Student: The target is a polyhydroxyalkanoic acid system protein from a Halobacteriovoraceae bacterium, with this sequence: MDKTIQYDKTANKDEAYEAVKKAITPETIAKFKVSADLDYRDGDKKILAKGKGFELKIDFMEDQLGIDLSLSFMLKPFKPKIIEGLEKQLVRIV

The starting nanobody, numbered sequentially rather than by an antibody scheme, is: QVQLVESGGGLVQAGGSLRLSCAASGSPVSELLMGWYRQAPGKQRELVAAILFDIPPQYADSVKGRFTLSRDNAKNTVYLQMNSLKPEDTAVYYCNVIFSGEYWGQGTQVTVSS

In silico complex, binder last:
Amino acid sequence: MDKTIQYDKTANKDEAYEAVKKAITPETIAKFKVSADLDYRDGDKKILAKGKGFELKIDFMEDQLGIDLSLSFMLKPFKPKIIEGLEKQLVRIV
Amino acid sequence: QVQLVESGGGLVQAGGSLRLSCAASGSPVSELLMGWYRQAPGKQRELVAAILFDIPPQYADSVKGRFTLSRDNAKNTVYLQMNSLKPEDTAVYYCNVIFSGEYWGQGTQVTVSS
């Protein structure tokens, strides 16, 4: 688990999952020109994104979500800042 | 659909400065995750500067304090101001849309003589 984020604007994992699912869509990633396949696992409350140079897993737990980010060699040195940027976006939602 | 054109490379003495430009078309640079990479002979391509989301520009430790990444939205262009250049900075420099898997420009050669 690279990062965890406590829910603040959502009451539970179901609300947090739906809020993030609505924010992370094929349309939003296409706007950033990010190449990724999205896998929404409604039953497990997990979101998986596999893309060029990264694999992102978001696990929704009772009171927090967890982030796991894998990066290609070129991007690894920037992992802490990529996580910080992702966290900044997610805290505005959950 | 996004095209990137690098320019501004050249030969410079150690301690000198260069400004690289990355002109974009097909999408506003304000909406892109933009990075400058470099590749020296016999080495892996590395990310040296990036604008990610709405955090301040980020830099590799090897260039921090010497390189400055900026955007000019009116010209749809990203710049890399390189100061206090060292021979170790010699490389082909590329701009790219991070996580796109494509949209690489041709690169621009920077050569720093001792």

How does it sit?

Tutor: Its framework and CDR2 lie against the target's helical Met74, Leu75, Phe78, Lys81 and Ile82, with CDR2 extending to Gln89 and Arg92. In CDR3, Phe99 reaches the target's Val34, Phe54, Leu71, Leu75 and Ile82 and forms a backbone hydrogen bond with Ser35. All structures and outcomes here are computed, with no experiment to confirm them. Each variant is made from the best design so far, the reference.

Student: The binder's framework Ala50 touches the target's Phe78. Does A50V bring stronger binding?

Tutor: No; predicted binding matches the reference, so Ala50 stays. Valine reaches Leu75 as well as Phe78, but the pose shifts, trading some contacts for others. There seems to be room for a slightly larger side chain, without a net benefit.

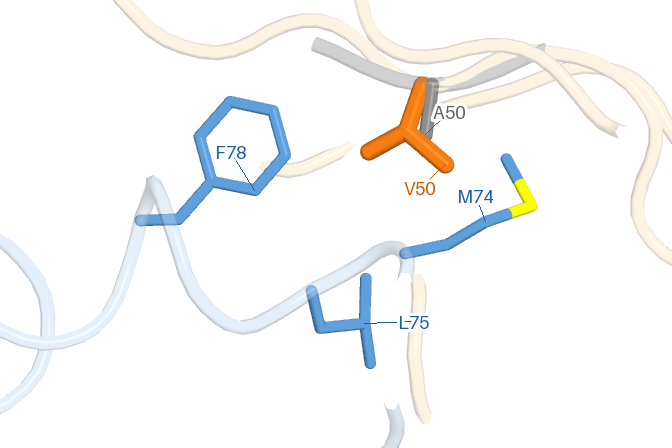
A50V beside the target's Met74, Leu75 and Phe78, with the old side chain gray, the new one orange and target residues blue. In every panel, a dashed line is a polar contact in that particular model; the discussion ignores those that don't recur across predictions.

Student: Does F99S, removing that CDR3 ring from among the target's Phe54, Leu71 and Leu75, make the association less stable?

Tutor: Yes, the predicted association is far less stable, and no reliable pose emerges. Small, polar serine probably leaves a hydrophobic pocket unfilled.

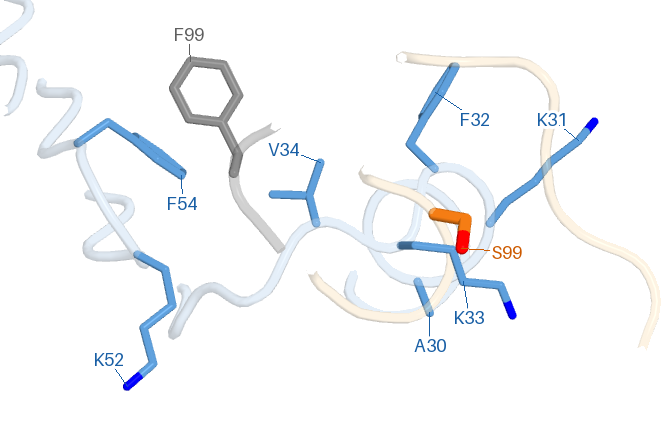
F99S laid onto the earlier pose, near the target's Lys33, Val34 and Phe54.

Student: Phe53 in CDR2 lies against the target's Gly85 and Gln89. Is binding lost with F53A?

Tutor: No, it's gained in the prediction, and this becomes the reference. Ala53 touches Lys81, and the pose shifts, bringing the binder's Leu33 and Leu52 onto Phe78. Removing the ring may let CDR2 settle against the helix, though A50V gains those same Phe78 contacts without benefit.

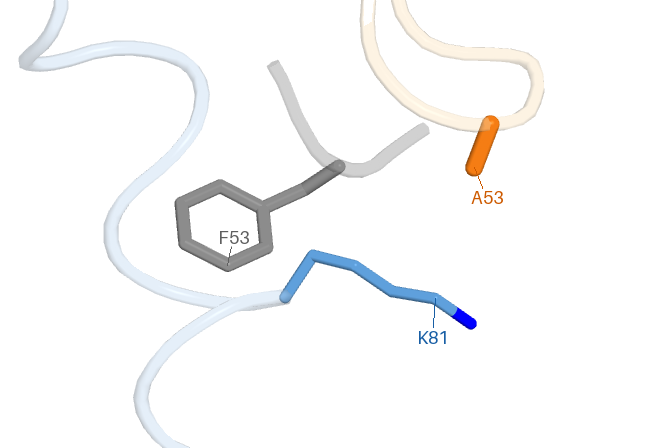
F53A beside the target's Lys81.

Student: Ile55 now meets the target's Phe78 and Lys81, while Phe99 sits by Phe54, Leu71 and Leu75. Which binds more strongly, I55T with F99R or the reference?

Tutor: The reference, by prediction. The variant adopts a different pose, where Thr55 has no consistent contact and Arg99 only grazes Lys52. Both edits put polar groups where hydrophobic ones fit, so either could contribute.

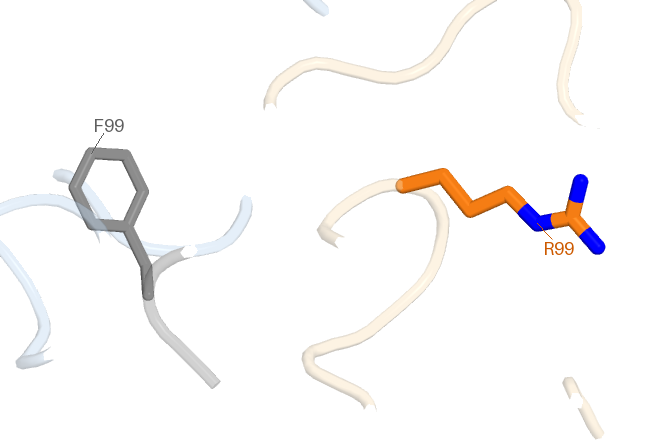
F99R, with no target residue close enough to draw.

Student: The binder's Leu33 touches the target's Phe78, and Ile98 touches Leu75. Does L33F with I98F strengthen binding?

Tutor: No, predicted binding weakens greatly, and the nanobody cannot be placed with confidence. The rings may crowd the interface, but I can't separate their effects.

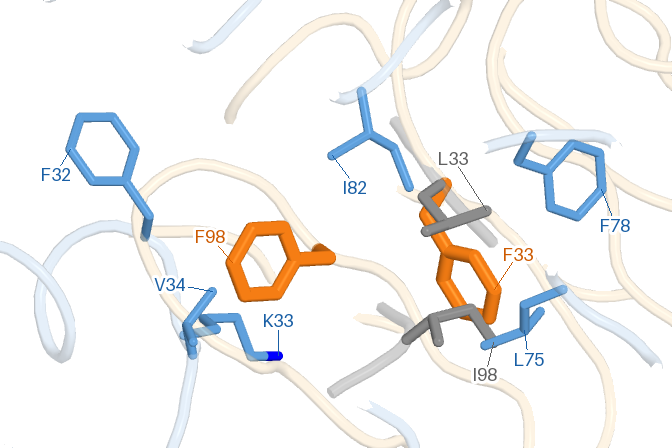
L33F and I98F laid onto the earlier pose, near the target's Leu75, Phe78 and Ile82.

Student: Does L33Y with F99L, changing the residues against the target's Phe78 and Phe54 respectively, destabilize the association?

Tutor: Yes, severely, in the prediction. The nanobody binds in another pose, with Tyr33 on Met74, Leu75 and Phe78 and Leu99 just brushing Lys52. Hydrophobicity alone may not suffice at 99, or tyrosine may be too bulky at 33.

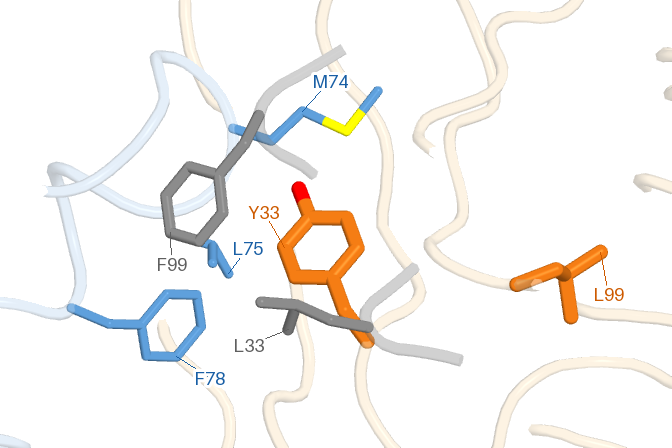
F99L and L33Y, with the target's Met74, Leu75 and Phe78.

Student: Gln58 in CDR2 lies along the target's Met74, Pro77 and Phe78. Is binding lost with Q58W?

Tutor: Yes, predicted binding declines sharply. Trp58 keeps Met74 and Phe78 but misses Pro77, and the binder's Leu47 loses Met74. A broad, rigid ring probably fits this spot less well than slender glutamine.

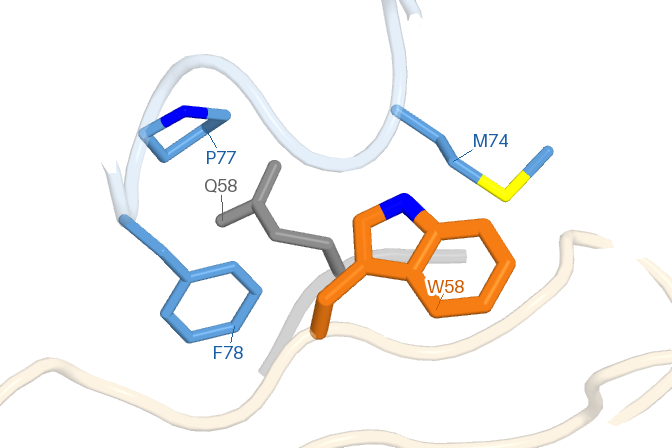
Q58W beside the target's Met74, Pro77 and Phe78.

Student: Leu33 and Leu52 both touch the target's Phe78, and Leu52 also meets Lys81. How does L33I with L52Y rank?

Tutor: The variant appears stronger in the prediction and becomes the reference. Ile33 adds Ile82, while Tyr52 retains Phe78 and Lys81. Isoleucine's branching may fit the helix better, and tyrosine offers a flat face to a ring and to lysine's carbon chain. Either edit could supply the gain.

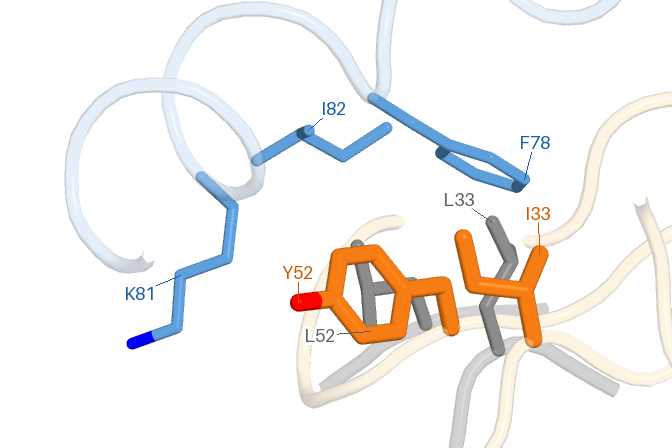
L52Y and L33I beside the target's Phe78, Lys81 and Ile82.

Student: Ile55 touches the target's Phe78 and Lys81, and Gln58 touches Met74, Pro77 and Phe78. Does I55V with Q58K give stronger binding?

Tutor: No, binding is predicted to weaken. Lys58 keeps glutamine's partners, but the shorter Val55 loses Lys81. The binder's Asp54 gains a salt bridge to Lys81, which apparently cannot offset the lost packing or the added positive charge.

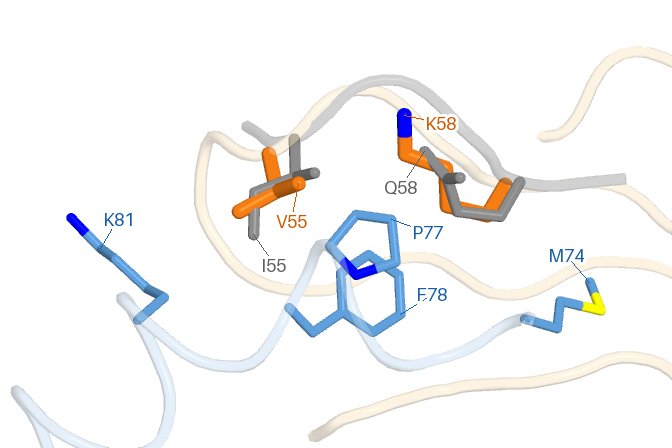
Q58K and I55V beside the target's Met74, Pro77, Phe78 and Lys81.

Student: Ser27 in CDR1 only skims the target's Lys33, and Phe99 occupies its pocket by Phe54. Does S27G with F99V make the association less stable?

Tutor: Yes, far less stable, as modelled. The pose shifts, Gly27 has no lasting contact, Val99 merely grazes Lys52, and the binder's Leu47 leaves Leu75. Valine is probably too short for the pocket, though glycine could also loosen CDR1.

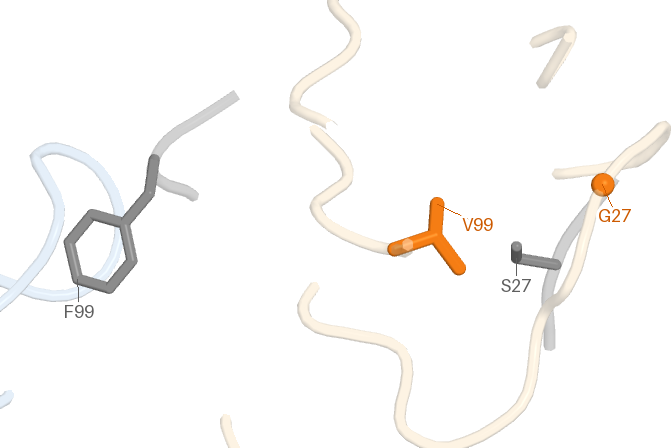
F99V and S27G, with no target residue close enough to draw.

Student: Tyr52 rests on the target's Phe78 and Lys81, and Ala53 on Lys81. Is binding lost with Y52S and A53E?

Tutor: Yes, predicted binding falls steeply. Ser52 keeps only Phe78, Glu53 finds no stable partner, and Ile55 also loses Lys81, although the binder's Gln1 gains a hydrogen bond to Lys33. Packing around Lys81 seems more useful than offering it an opposite charge.

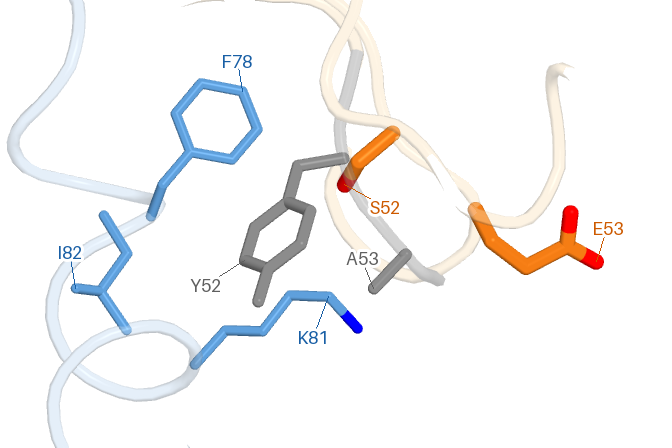
Y52S and A53E beside the target's Phe78, Lys81 and Ile82.

Student: In CDR3, Ser100 lightly touches the target's Lys33 and Ser35, and Gly101 brushes Ser35. How does S100Y with G101S compare?

Tutor: The variant is predicted to bind more strongly and becomes the reference. Tyr100 lies against Lys33, and Ser101 makes a backbone hydrogen bond to Ser35. The ring may cover lysine's carbon chain while serine steadies the loop, but neither edit is tested alone.

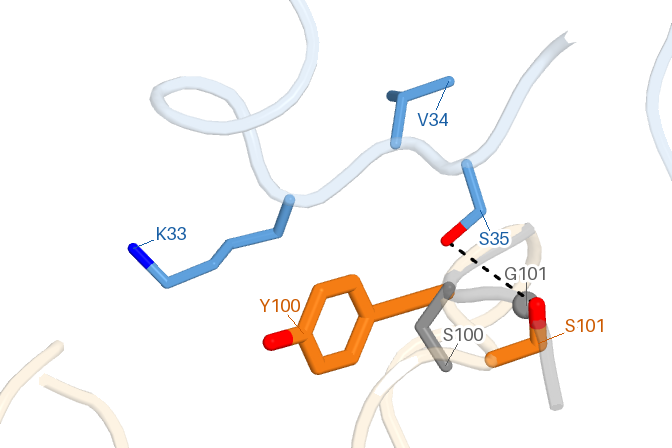
S100Y and G101S beside the target's Lys33, Val34 and Ser35.

Student: Ile98 contacts the target's Leu75, and Tyr100 contacts Lys33. Does I98T with Y100W strengthen binding?

Tutor: No, predicted binding weakens. Trp100 keeps Lys33 and adds Phe54 and a backbone hydrogen bond with Ser35, but Thr98 loses Leu75. Giving up that hydrophobic contact may cost more than tryptophan adds.

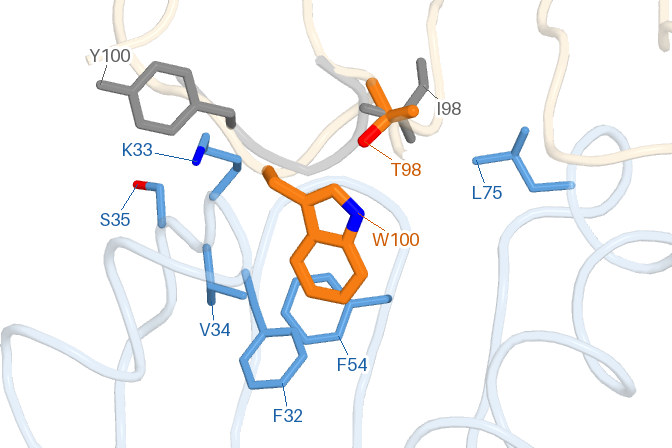
Y100W and I98T near the target's Lys33, Ser35, Phe54 and Leu75.

Student: Ala53 touches the target's Lys81, and Phe99 now reaches Phe54, Leu71, Leu75 and Ile82. Does A53W with F99I destabilize the association?

Tutor: Yes, the predicted association is much less stable. Trp53 still meets Lys81, but Ile55 no longer does. Ile99 holds the Ser35 backbone bond and touches Val34 and Phe54, yet misses Leu71, Leu75 and Ile82. It probably cannot span the pocket, and renewed bulk at 53 may add to the cost.

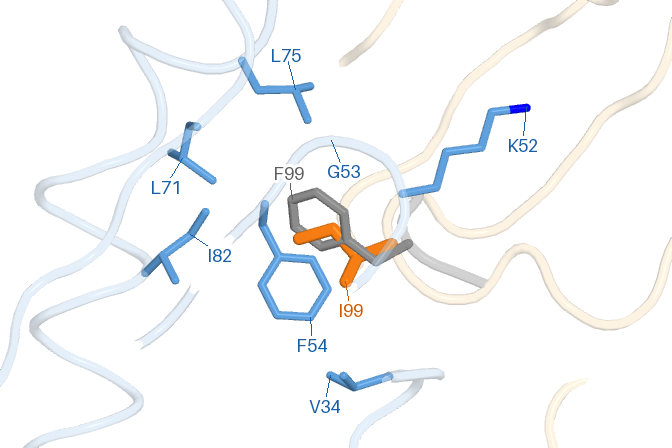
F99I among the target's Val34, Phe54, Leu71, Leu75 and Ile82.

Student: The binder's Tyr59 only grazes the target's Met74, while Phe99 fills that pocket. Is binding lost with Y59A and F99N?

Tutor: Yes, it declines in the prediction. Ala59 remains marginal. Asn99 hydrogen-bonds to the backbones of Ser35 and Lys52 and touches Gly51 and Phe54, but gives up Leu71, Leu75 and Ile82. The polar bonds seem an incomplete substitute for the ring's packing.

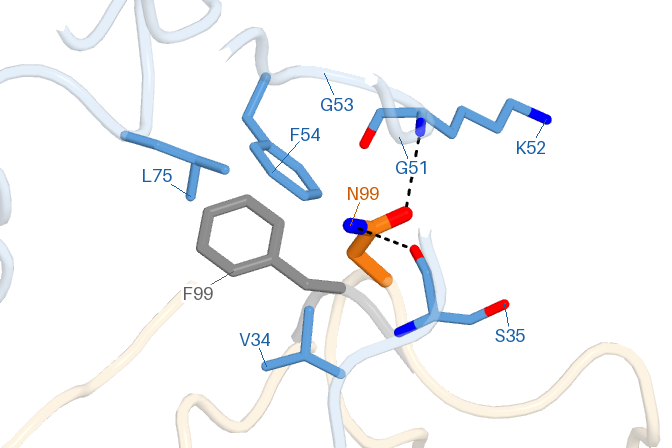
F99N near the target's Ser35, Gly51, Lys52 and Phe54.

Student: Phe99 and Ser101 both hydrogen-bond to the target's Ser35, with Phe99 also in the pocket. Which is stronger, F99R with S101N or the reference?

Tutor: The reference, by a wide predicted margin. Arg99 touches only Val34, Asn101 meets Lys52, and their bonds to Ser35 are gone. A charged side chain probably avoids the hydrophobic pocket, disturbing the loop, though Asn101 may share the blame.

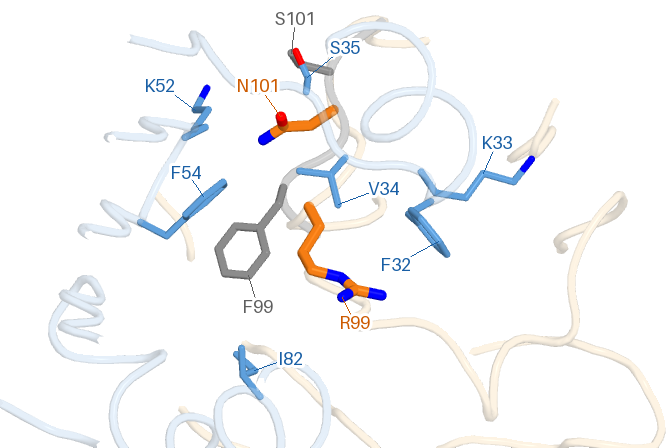
F99R and S101N near the target's Val34, Ser35, Lys52 and Phe54.

Student: Glu102 in CDR3 makes only glancing contact with the target's Ser35. Does E102T bring stronger binding?

Tutor: No; predicted binding is about the same, so Glu102 stays. Thr102 is equally peripheral. Ser101 loses its hydrogen bond, while the binder's Leu32, Phe99 and Tyr100 pick up Lys33, Gly53 and Val34 respectively. These changes may roughly cancel.

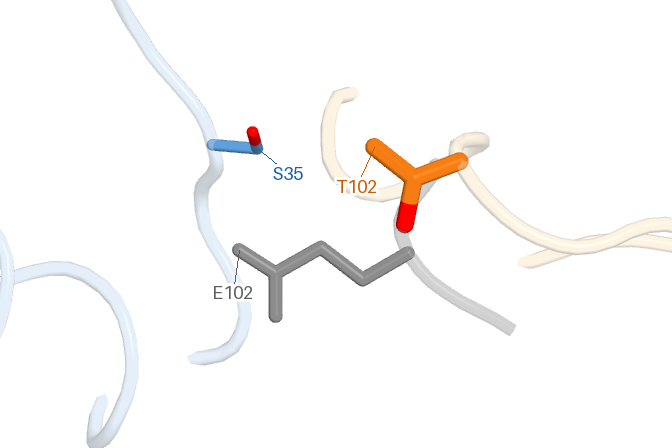
E102T beside the target's Ser35.

Student: Which design is best overall?

Tutor: The one carrying L33I, L52Y, F53A, S100Y and G101S. It is predicted to bind far better than the start, with a confidently modelled interface. Its sequence is: QVQLVESGGGLVQAGGSLRLSCAASGSPVSELIMGWYRQAPGKQRELVAAIYADIPPQYADSVKGRFTLSRDNAKNTVYLQMNSLKPEDTAVYYCNVIFYSEYWGQGTQVTVSS

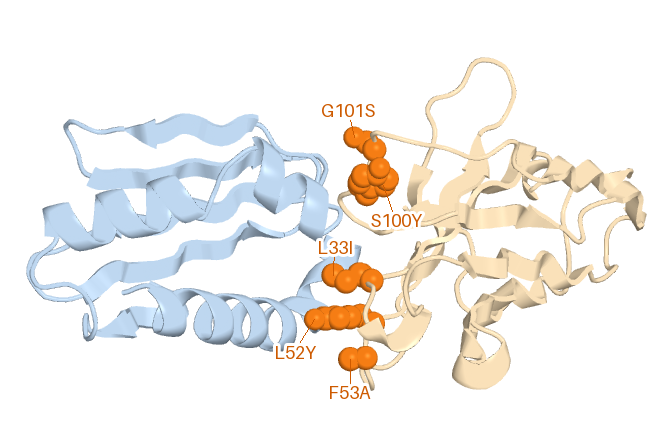
The final complex, with the target pale blue, the binder pale orange and side chains that differ from the start as orange spheres.

Student: What does this target want from a binder?

Tutor: The predictions favor Phe99 spanning the pocket formed by the target's Phe54, Leu71, Leu75 and Ile82, with its backbone paired to Ser35. Every variant replacing it fares worse, though only serine is tested alone. Beside it, they favor Ile98 on Leu75, and Tyr100 with Ser101 along the target's Lys33 to Ser35 loop.

On the helical face, they favor moderate hydrophobic side chains, with Leu47 against Met74 and Leu75, and Ile33 and Ile55 around Phe78. They also favor aromatic Tyr52 across Phe78 and Lys81, small Ala53, and slender Gln58. Positions 50 and 102 tolerate the modest edits tried.

They disfavor tryptophan at 58 and, on evidence from combined edits, rings at 33 and 98, bulk or charge at 53, and smaller side chains at 52, 55 and 98. Avoid trading hydrophobic packing for a new salt bridge or hydrogen bond, which does not make up the predicted loss in these variants.